Side-chain swaps in an antibody Fv against a Slashvirus phage protein

The target is a phage protein from Slashvirus, or possibly one domain of it: MRMINMKTIIDTIKEETKTFIAVNGHKPDTVALGAIQRQAIKEYLKTCTFTSDKMLESNVICGLKIVEAITPDQVSVYKELW

The starting Fv, with VH and VL each numbered sequentially: VH: EVKLHQSGAELVNPGASVKISCKAPGYTFTSYYMEWVKQRPGHGLEWIGEIEFKNGETNYNEKFKDKATFTADTSSNTAYMQLSSLTSDDSAVYYCAKSPEAYWGQGTTVTVSS VL: DIELTQSPSSMYASLGERVTITCKASQDVYNFLNWFQQKPGKSPKTLIYHARLLEDGVPSRFSGSGSGQDYSLIISSLEFEDMGIYYCLQPFDGPATFGGGTKLELK

Modelled complex:
Amino acid sequence: MRMINMKTIIDTIKEETKTFIAVNGHKPDTVALGAIQRQAIKEYLKTCTFTSDKMLESNVICGLKIVEAITPDQVSVYKELW
Amino acid sequence: EVKLHQSGAELVNPGASVKISCKAPGYTFTSYYMEWVKQRPGHGLEWIGEIEFKNGETNYNEKFKDKATFTADTSSNTAYMQLSSLTSDDSAVYYCAKSPEAYWGQGTTVTVSS
Amino acid sequence: DIELTQSPSSMYASLGERVTITCKASQDVYNFLNWFQQKPGKSPKTLIYHARLLEDGVPSRFSGSGSGQDYSLIISSLEFEDMGIYYCLQPFDGPATFGGGTKLELK
Repeated sequence: MRMINMKTIIDTIKEETKTFIAVNGHKPDTVALGAIQRQAIKEYLKTCTFTSDKMLESNVICGLKIVEAITPDQVSVYKELW
Repeated sequence: EVKLHQSGAELVNPGASVKISCKAPGYTFTSYYMEWVKQRPGHGLEWIGEIEFKNGETNYNEKFKDKATFTADTSSNTAYMQLSSLTSDDSAVYYCAKSPEAYWGQGTTVTVSS
Repeated sequence: DIELTQSPSSMYASLGERVTITCKASQDVYNFLNWFQQKPGKSPKTLIYHARLLEDGVPSRFSGSGSGQDYSLIISSLEFEDMGIYYCLQPFDGPATFGGGTKLELK
């Protein structure tokens, strides 16, 4: 729990992706992010080297489509479309 | 029009220092980073490091930490890179680039004489 | 540091030809991979962010693909104005690093 709070939002998405692949045998394509985590993405992108306005406006991160989650601190990866 | 303007070409002696300026547009509402990049024939592009303009915090590529020093003047929207103890390996074109907008300066050629 | 290996280092291609330039990262960069074009005597120009996102004003003949460690820049039909050097960059982890460049020349 405390270690998760010390990680960047990007590290969290990386770990969730690895877990998803290990469990399901294929890559996710979508990440559900709560409001806290969506704000953390915005702050990260402001500090990312060679960022552009297009990247800040995109609905994609770490190769995943971003969707809104109800739970404010949620980070959940999955694959849409069966 | 948003352009970065860098100071002019420098011809300098070995062992000397040079200070390159990079002026952003005179009107900026948001915090941003100034990136510095070195380009030599045969070496491609190398990231030197960055400075966060608003707070002066720096992040150097370890390779350049003893070579380059970044400063910024928020009142003039100008970032600076000082290169010290110049050698022939420091002869290059140096670029600044602004993040997040990803605009590049025109480049500053530094030539270290033999 | 993450190393980026571009292939080929140089190439000749004809007008209208499909051109593919590759960039291999030493570790997964999670689509944090940018492409730049540098024309002779000019500063670099950003083409693509996050592996596939095209910067405004870049012709639609440019596209990016890939994931993990393996990425490509594709020019669907080469134009005269596309000559220059193409670089990949990872801003993901450690110091930002560039690929060695791919020089693209017309036959």

Every structure and effect reported here comes from computational modelling of the interface, not from measurement.

1. Following the swaps of VH serine 99 to threonine and VH glutamate 101 to glycine, the binder is predicted to bind more tightly than the starting design. VH Thr99 keeps serine's hydrogen bond to the backbone of target Phe50 and adds packing against target Thr49 and Phe50. VH Gly101 removes a negative charge beside target Asp53 and forms a backbone hydrogen bond with target Thr51. Closer packing and relief of repulsion may both contribute. This candidate becomes the incumbent.

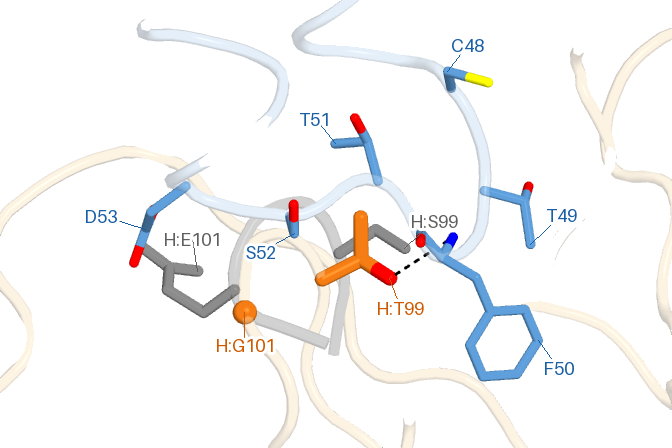
VH serine 99 to threonine and glutamate 101 to glycine near target Cys48 to Asp53, with old side chains gray, new ones orange and target residues blue. Here and below, any dashes link polar atoms that lie close in one sampled model; the discussion ignores those that don't recur across predictions.

2. The candidate with VL proline 91 to asparagine and VL glycine 94 to leucine performs far better than the incumbent in the model. VL Pro91 rests against target Cys48 and Thr49; asparagine keeps the Thr49 contact and hydrogen bonds to its backbone, which proline's side chain cannot do. VL Leu94 only grazes that residue, so the new bond is the likelier cause, though neither swap is tested alone. VH Gly101 also gains a backbone hydrogen bond to target Asp53. Both swaps are carried forward.

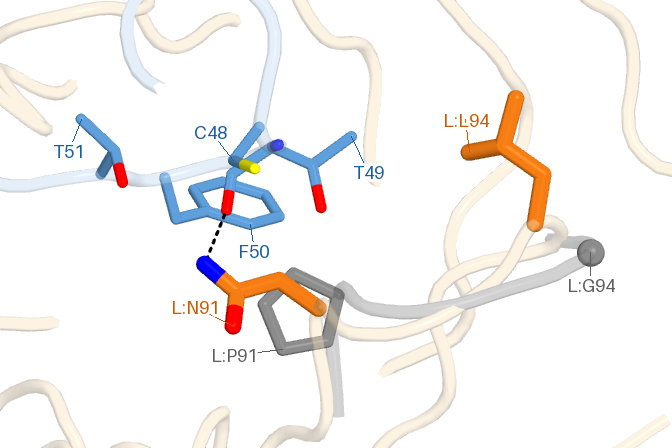
VL proline 91 to asparagine and glycine 94 to leucine beside target Cys48 to Thr51.

3. After VL histidine 50 to methionine and VL leucine 94 to glutamine, the target is expected to be bound far worse than by the incumbent. VL His50 lies against target Met55 and Ile61 and hydrogen bonds to the backbone of target Cys62. Methionine retains only the Met55 contact, while VL Gln94 remains peripheral. Losing a ring that both packs and hydrogen bonds plausibly explains the decline.

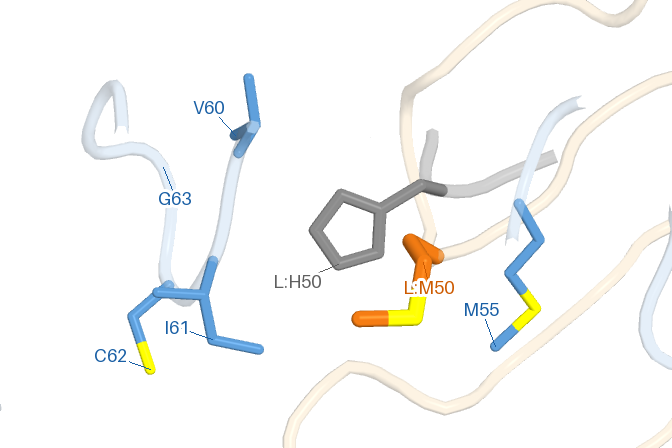
VL histidine 50 to methionine with target Met55 and Val60 to Gly63.

4. The candidate with VH glycine 101 to glutamate and VL tyrosine 30 to leucine is likely to bind much less avidly than the incumbent. Glutamate returns an acid to the vicinity of target Asp53, and the hydrogen bonds from VH Gly101 and Tyr103 disappear. VL Leu30 preserves tyrosine's contacts with target Lys14 and Cys62 and adds Ile10, so suspicion falls mainly on the glutamate.

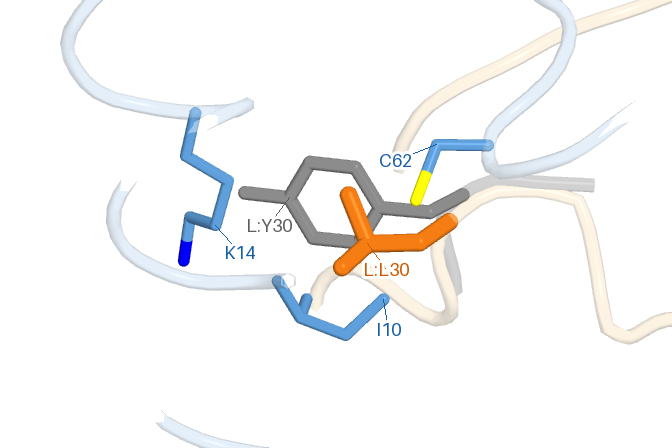
VL tyrosine 30 to leucine near target Ile10, Lys14 and Cys62.

5. With VH proline 100 to isoleucine and VL asparagine 91 to arginine, the binder is predicted to bind far less tightly. The model cannot place it reliably, leaving the new contacts unknown. In the incumbent, VH Pro100 rests on target Leu56 and VL Asn91 bonds to the target Thr49 backbone. Arginine may be too long for that spot, and removing proline may loosen CDR-H3.

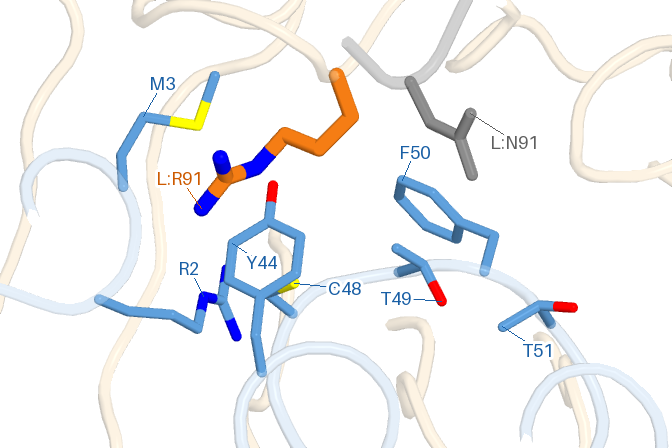
VL asparagine 91 to arginine with target Tyr44 and Cys48 to Thr51.

6. The candidate with VH proline 100 to glutamate and VH tyrosine 103 to histidine fares much worse than the incumbent in the prediction. VH Glu100 trades proline's contact with target Leu56 for a position against the like charge of target Asp53. The shorter VH His103 loses tyrosine's hydrogen bond to that aspartate. The target's acid thus exchanges a partner for a probable repulsion, and VH Val37 and Ala97 also leave target Phe50.

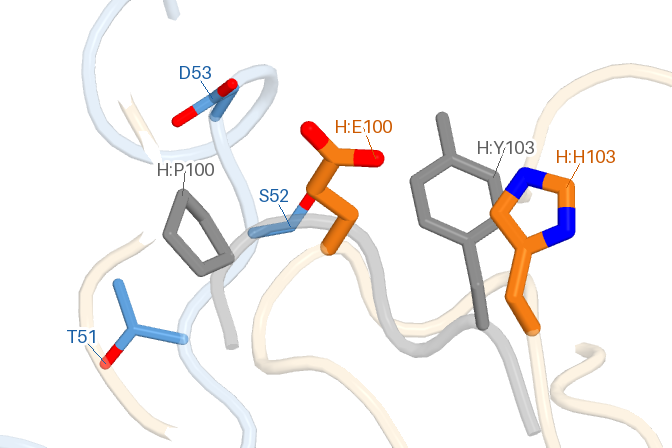
VH proline 100 to glutamate and tyrosine 103 to histidine near target Thr51 to Asp53, with the old binder laid onto the new pose.

7. Following VL asparagine 31 to leucine and VL asparagine 91 to serine, the target is predicted to be bound far more weakly. VL residue 31 shifts its contact from target Gly63 to Cys62. VL Ser91 still touches target Thr49 but lacks the bond to its backbone, perhaps because serine is too short. VH Val37 and Trp47 lose contact with target Phe50, and a new salt bridge from VL Asp28 to target Lys14 does not compensate.

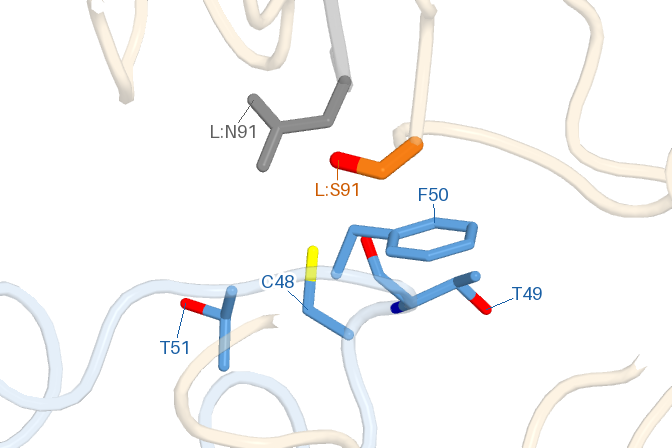
VL asparagine 91 to serine beside target Cys48 to Thr51.

8. The candidate with VH glutamate 35 to asparagine and VH threonine 99 to asparagine is expected to bind much less avidly. VH Asn35 keeps glutamate's contact with target Phe50 but loses Thr49. VH Asn99 retains threonine's bond to the target Phe50 backbone and adds others to Cys48 and Thr51. The contacts do not readily explain so large a decline, a reminder that additional hydrogen bonds need not improve a design.

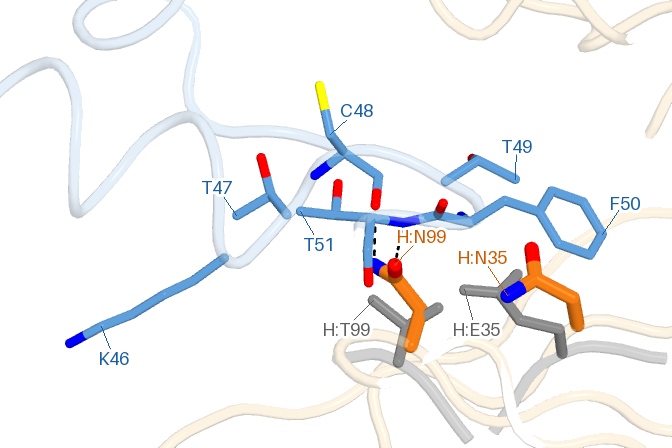
VH glutamate 35 and threonine 99, each to asparagine, with target Lys46 to Thr51.

9. With VH proline 100 to tyrosine and VL glutamate 55 to tryptophan, predicted binding is far weaker than the incumbent's. VH Tyr100 lies against target Asp53 instead of Leu56, and VL Trp55 gives up a hydrogen bond to target Ser52 to lean on Lys54. VH Thr99, Gly101 and Tyr103 all lose hydrogen bonds, suggesting that the added bulk displaces CDR-H3 from the target loop.

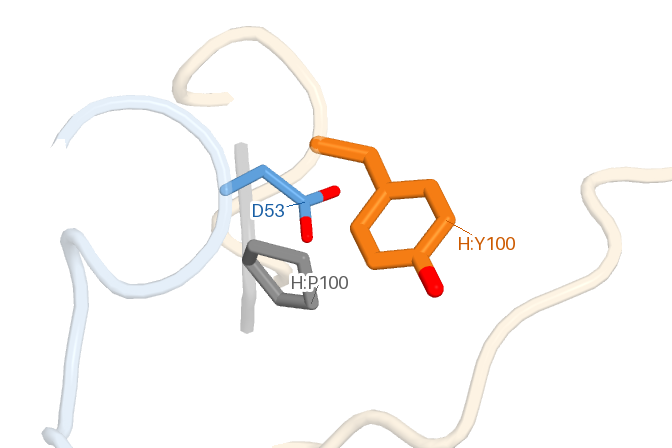
VH proline 100 to tyrosine near target Asp53, with the old binder laid onto the new pose.

10. The candidate with VL phenylalanine 32 to leucine and VL aspartate 56 to valine performs far worse in the model, which finds no dependable binding arrangement. In the incumbent, VL Phe32 covers a hydrophobic patch of target Ile10, Tyr44, Leu45, Cys48 and Ile61, and VL Asp56 forms a salt bridge with target Lys54. Leucine probably fills the patch less well, and valine cannot pair with a charge; either loss could matter.

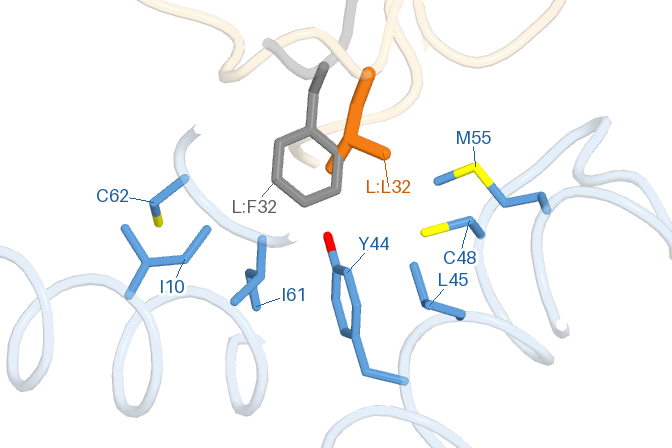
VL phenylalanine 32 to leucine among target Ile10, Tyr44, Leu45, Cys48 and Ile61.

11. After VH alanine 97 to leucine and VL phenylalanine 92 to tyrosine, the target is expected to be bound about as well as by the incumbent. VH Leu97 touches target Phe50 as alanine does. VL Tyr92 exchanges packing on target Ile10 for packing and a hydrogen bond at target Lys14, consistent with its added hydroxyl. Gains and losses appear to balance, and the incumbent stays.

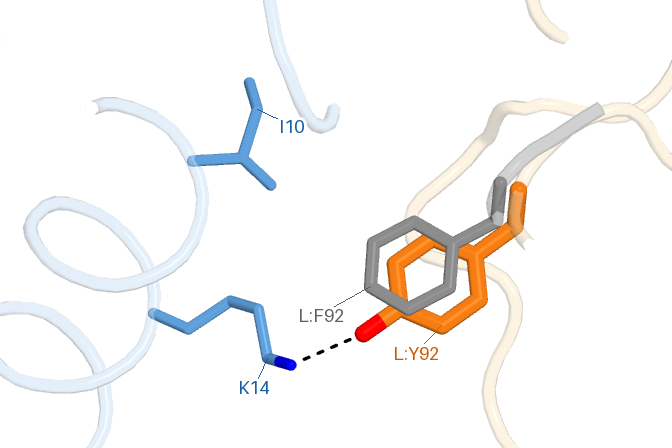
VL phenylalanine 92 to tyrosine near target Ile10 and Lys14.

12. The candidate with VL leucine 89 to serine and VL alanine 96 to histidine is likely to bind far less avidly. Its placement is too uncertain to assign contacts. In the incumbent, VL Leu89 lines the pocket for target Phe50 and VL Ala96 touches target Thr49. Serine would remove hydrophobic surface from that pocket, while histidine may crowd the threonine.

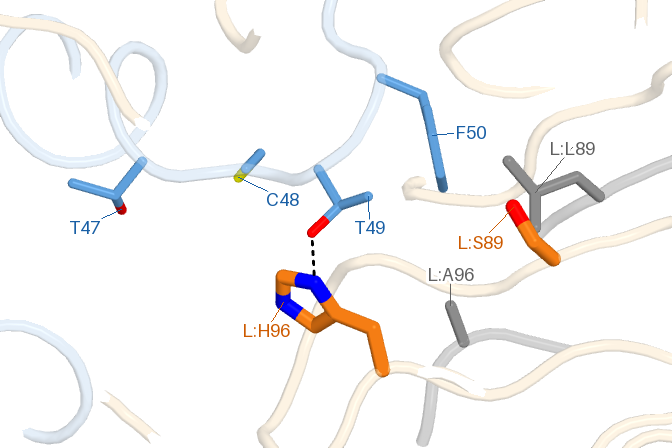
VL leucine 89 to serine and alanine 96 to histidine with target Thr47 to Phe50.

13. Following VH threonine 99 to serine and VL asparagine 91 to aspartate, the binder is predicted to bind much less tightly. VH Ser99 bonds to the backbone of target Cys48 instead of Phe50. VL Asp91 loses the bond to target Thr49 and only brushes the loop. Aspartate matches asparagine in size but cannot donate a hydrogen bond, and its charge is probably costly in this enclosed setting.

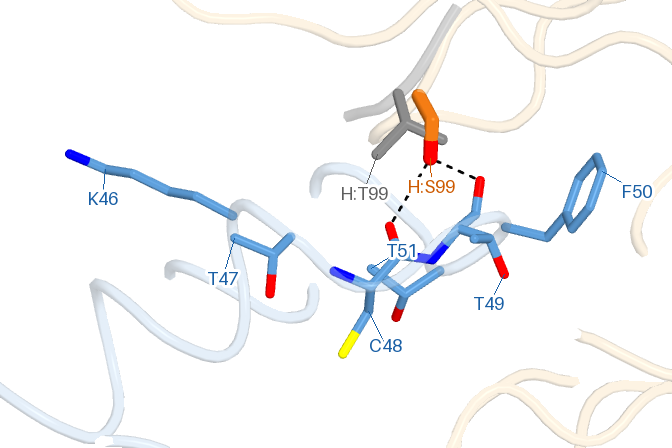
VH threonine 99 to serine beside target Lys46 to Thr51.

14. The candidate with VH proline 100 to lysine and VH glycine 101 to aspartate is computed to perform far worse than the incumbent. VH Lys100 keeps the target Leu56 contact and meets Asp53, but without a salt bridge. VH Asp101 replaces glycine's backbone bonds with a like charge beside target Asp53, and VH Thr99 and Tyr103 lose their hydrogen bonds. As with glutamate, an acid seems ill suited here.

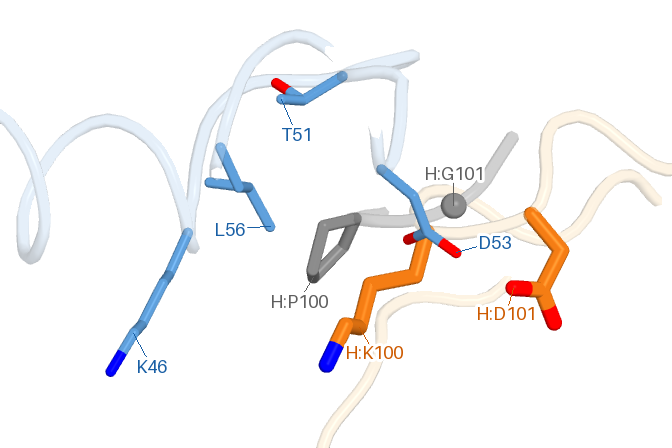
VH proline 100 to lysine and glycine 101 to aspartate near target Thr51, Asp53 and Leu56.

15. With VH threonine 99 to serine and VL glutamate 55 to aspartate, the target is predicted to be held much more weakly. VH Ser99 keeps the bond to the target Phe50 backbone and adds one to Thr51, whereas the shorter VL Asp55 loses the bond to target Ser52. Reach at VL 55 may therefore matter, although serine at VH 99 also features in candidate 13 and cannot be cleared.

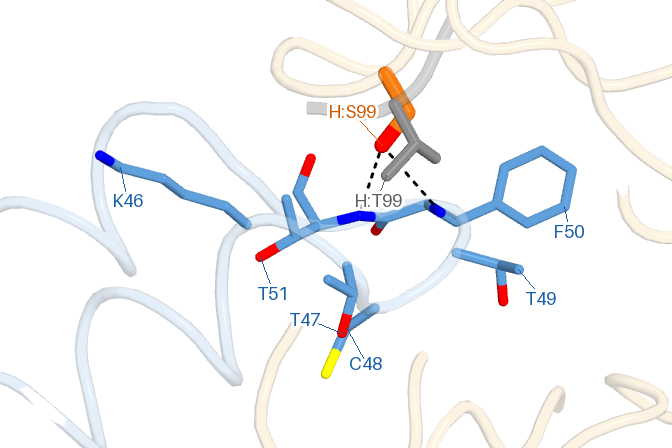
VH threonine 99 to serine with target Lys46 to Thr51.

16. The candidate with VL asparagine 91 to phenylalanine and VL phenylalanine 92 to leucine is expected to bind far less avidly. VL Phe91 packs against target Cys48 and Met55 but forfeits the Thr49 backbone bond, and VL Leu92 makes only a glancing contact with target Ile10. VL Phe32 leaves target Cys48, and VL Glu55 loses target Ser52. New hydrophobic contact apparently fails to repay these losses.

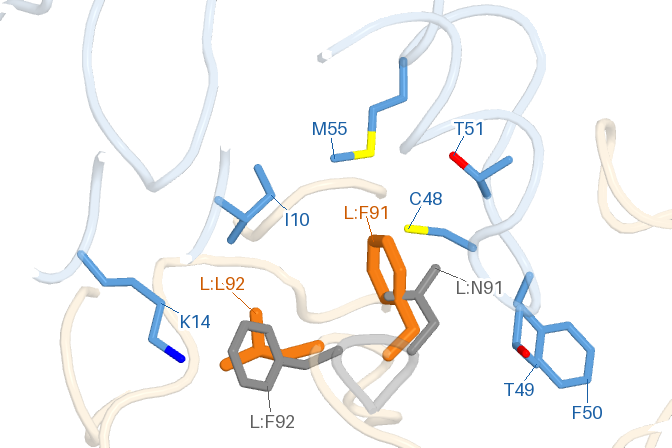
VL asparagine 91 to phenylalanine and phenylalanine 92 to leucine near target Ile10, Cys48, Thr49 and Met55.

17. Following VH proline 100 to tryptophan and VL leucine 89 to glutamine, the binder is predicted to bind far less tightly. No trustworthy complex emerges, so any explanation is tentative. Tryptophan is much larger than the proline that meets target Leu56, and glutamine would put a polar amide where leucine contacts the ring of target Phe50.

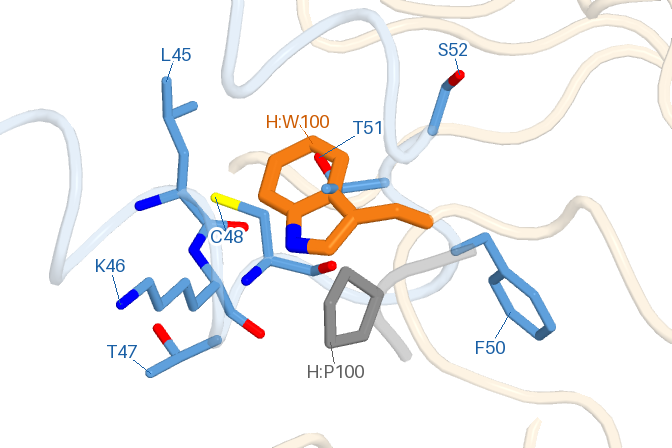
VH proline 100 to tryptophan near target Leu45 to Cys48 and Phe50 to Ser52, with the variant laid onto the earlier design's pose.

18. The candidate with VL tyrosine 30 to phenylalanine and VL asparagine 31 to tyrosine performs better than the incumbent in the model. VL Phe30 keeps target Lys14 and Cys62 and adds Ile10 and Ile13, hydrophobic neighbours that may suit a ring without a hydroxyl. VL Tyr31 extends the contact with target Gly63 to Cys62, and VL Asp28 forms a salt bridge with target Lys14. The bond from VH Gly101 to target Asp53 is lost, so it appears dispensable. Both swaps are retained.

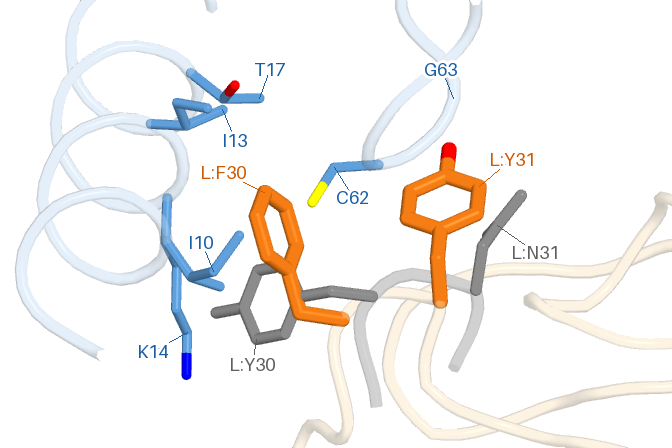
VL tyrosine 30 to phenylalanine and asparagine 31 to tyrosine near target Ile10, Ile13, Lys14, Cys62 and Gly63.

The best design overall combines the swaps of candidates 1, 2 and 18. Its interface is modelled with confidence, and it is predicted to bind far better than the starting Fv: VH: EVKLHQSGAELVNPGASVKISCKAPGYTFTSYYMEWVKQRPGHGLEWIGEIEFKNGETNYNEKFKDKATFTADTSSNTAYMQLSSLTSDDSAVYYCAKTPGAYWGQGTTVTVSS VL: DIELTQSPSSMYASLGERVTITCKASQDVFYFLNWFQQKPGKSPKTLIYHARLLEDGVPSRFSGSGSGQDYSLIISSLEFEDMGIYYCLQNFDLPATFGGGTKLELK

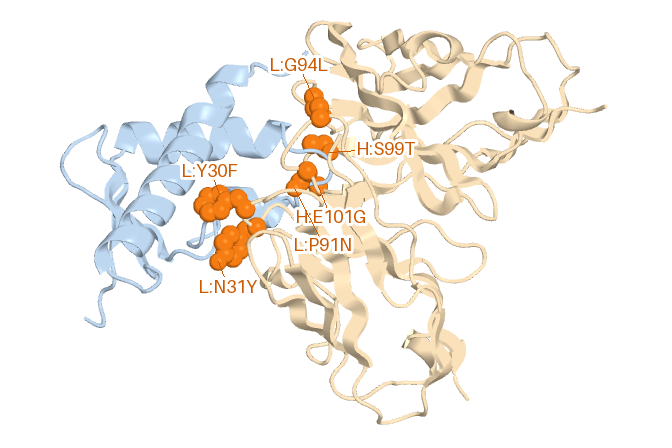
The final complex, with the target pale blue, the binder pale orange and side chains that differ from the start shown as orange spheres.

Because swaps are made in pairs, preferences at single positions remain inferences. The predictions favor a binder that encloses target Phe50 between VH and VL, in a largely hydrophobic pocket that includes VH Val37, Trp47 and Trp104 and VL Phe36, Leu89 and Phe98. Around it, they favor compact, neutral hydrogen bonding to the backbone of target Thr49 to Thr51, supplied by VL Asn91, VH Thr99 and VH Gly101. Proline remains preferred at VH 100, against target Leu56.

On the neighbouring surface formed by target Ile10, Ile13, Tyr44, Leu45 and Cys62, the predictions favor aromatic rings at VL 30, 31 and 32, with His50 of VL bonding to the target backbone. Either phenylalanine or tyrosine appears acceptable at VL 92. The favored polar partners are VH Tyr103 for target Asp53, VL Glu55 for target Ser52, and VL aspartates for target Lys7, Lys14 and Lys54. The predictions disfavor acids at VH 100 or 101 near target Asp53, bulk at VH 100, polar replacements for VL Leu89, and swaps at VL 91 that give up the backbone hydrogen bond.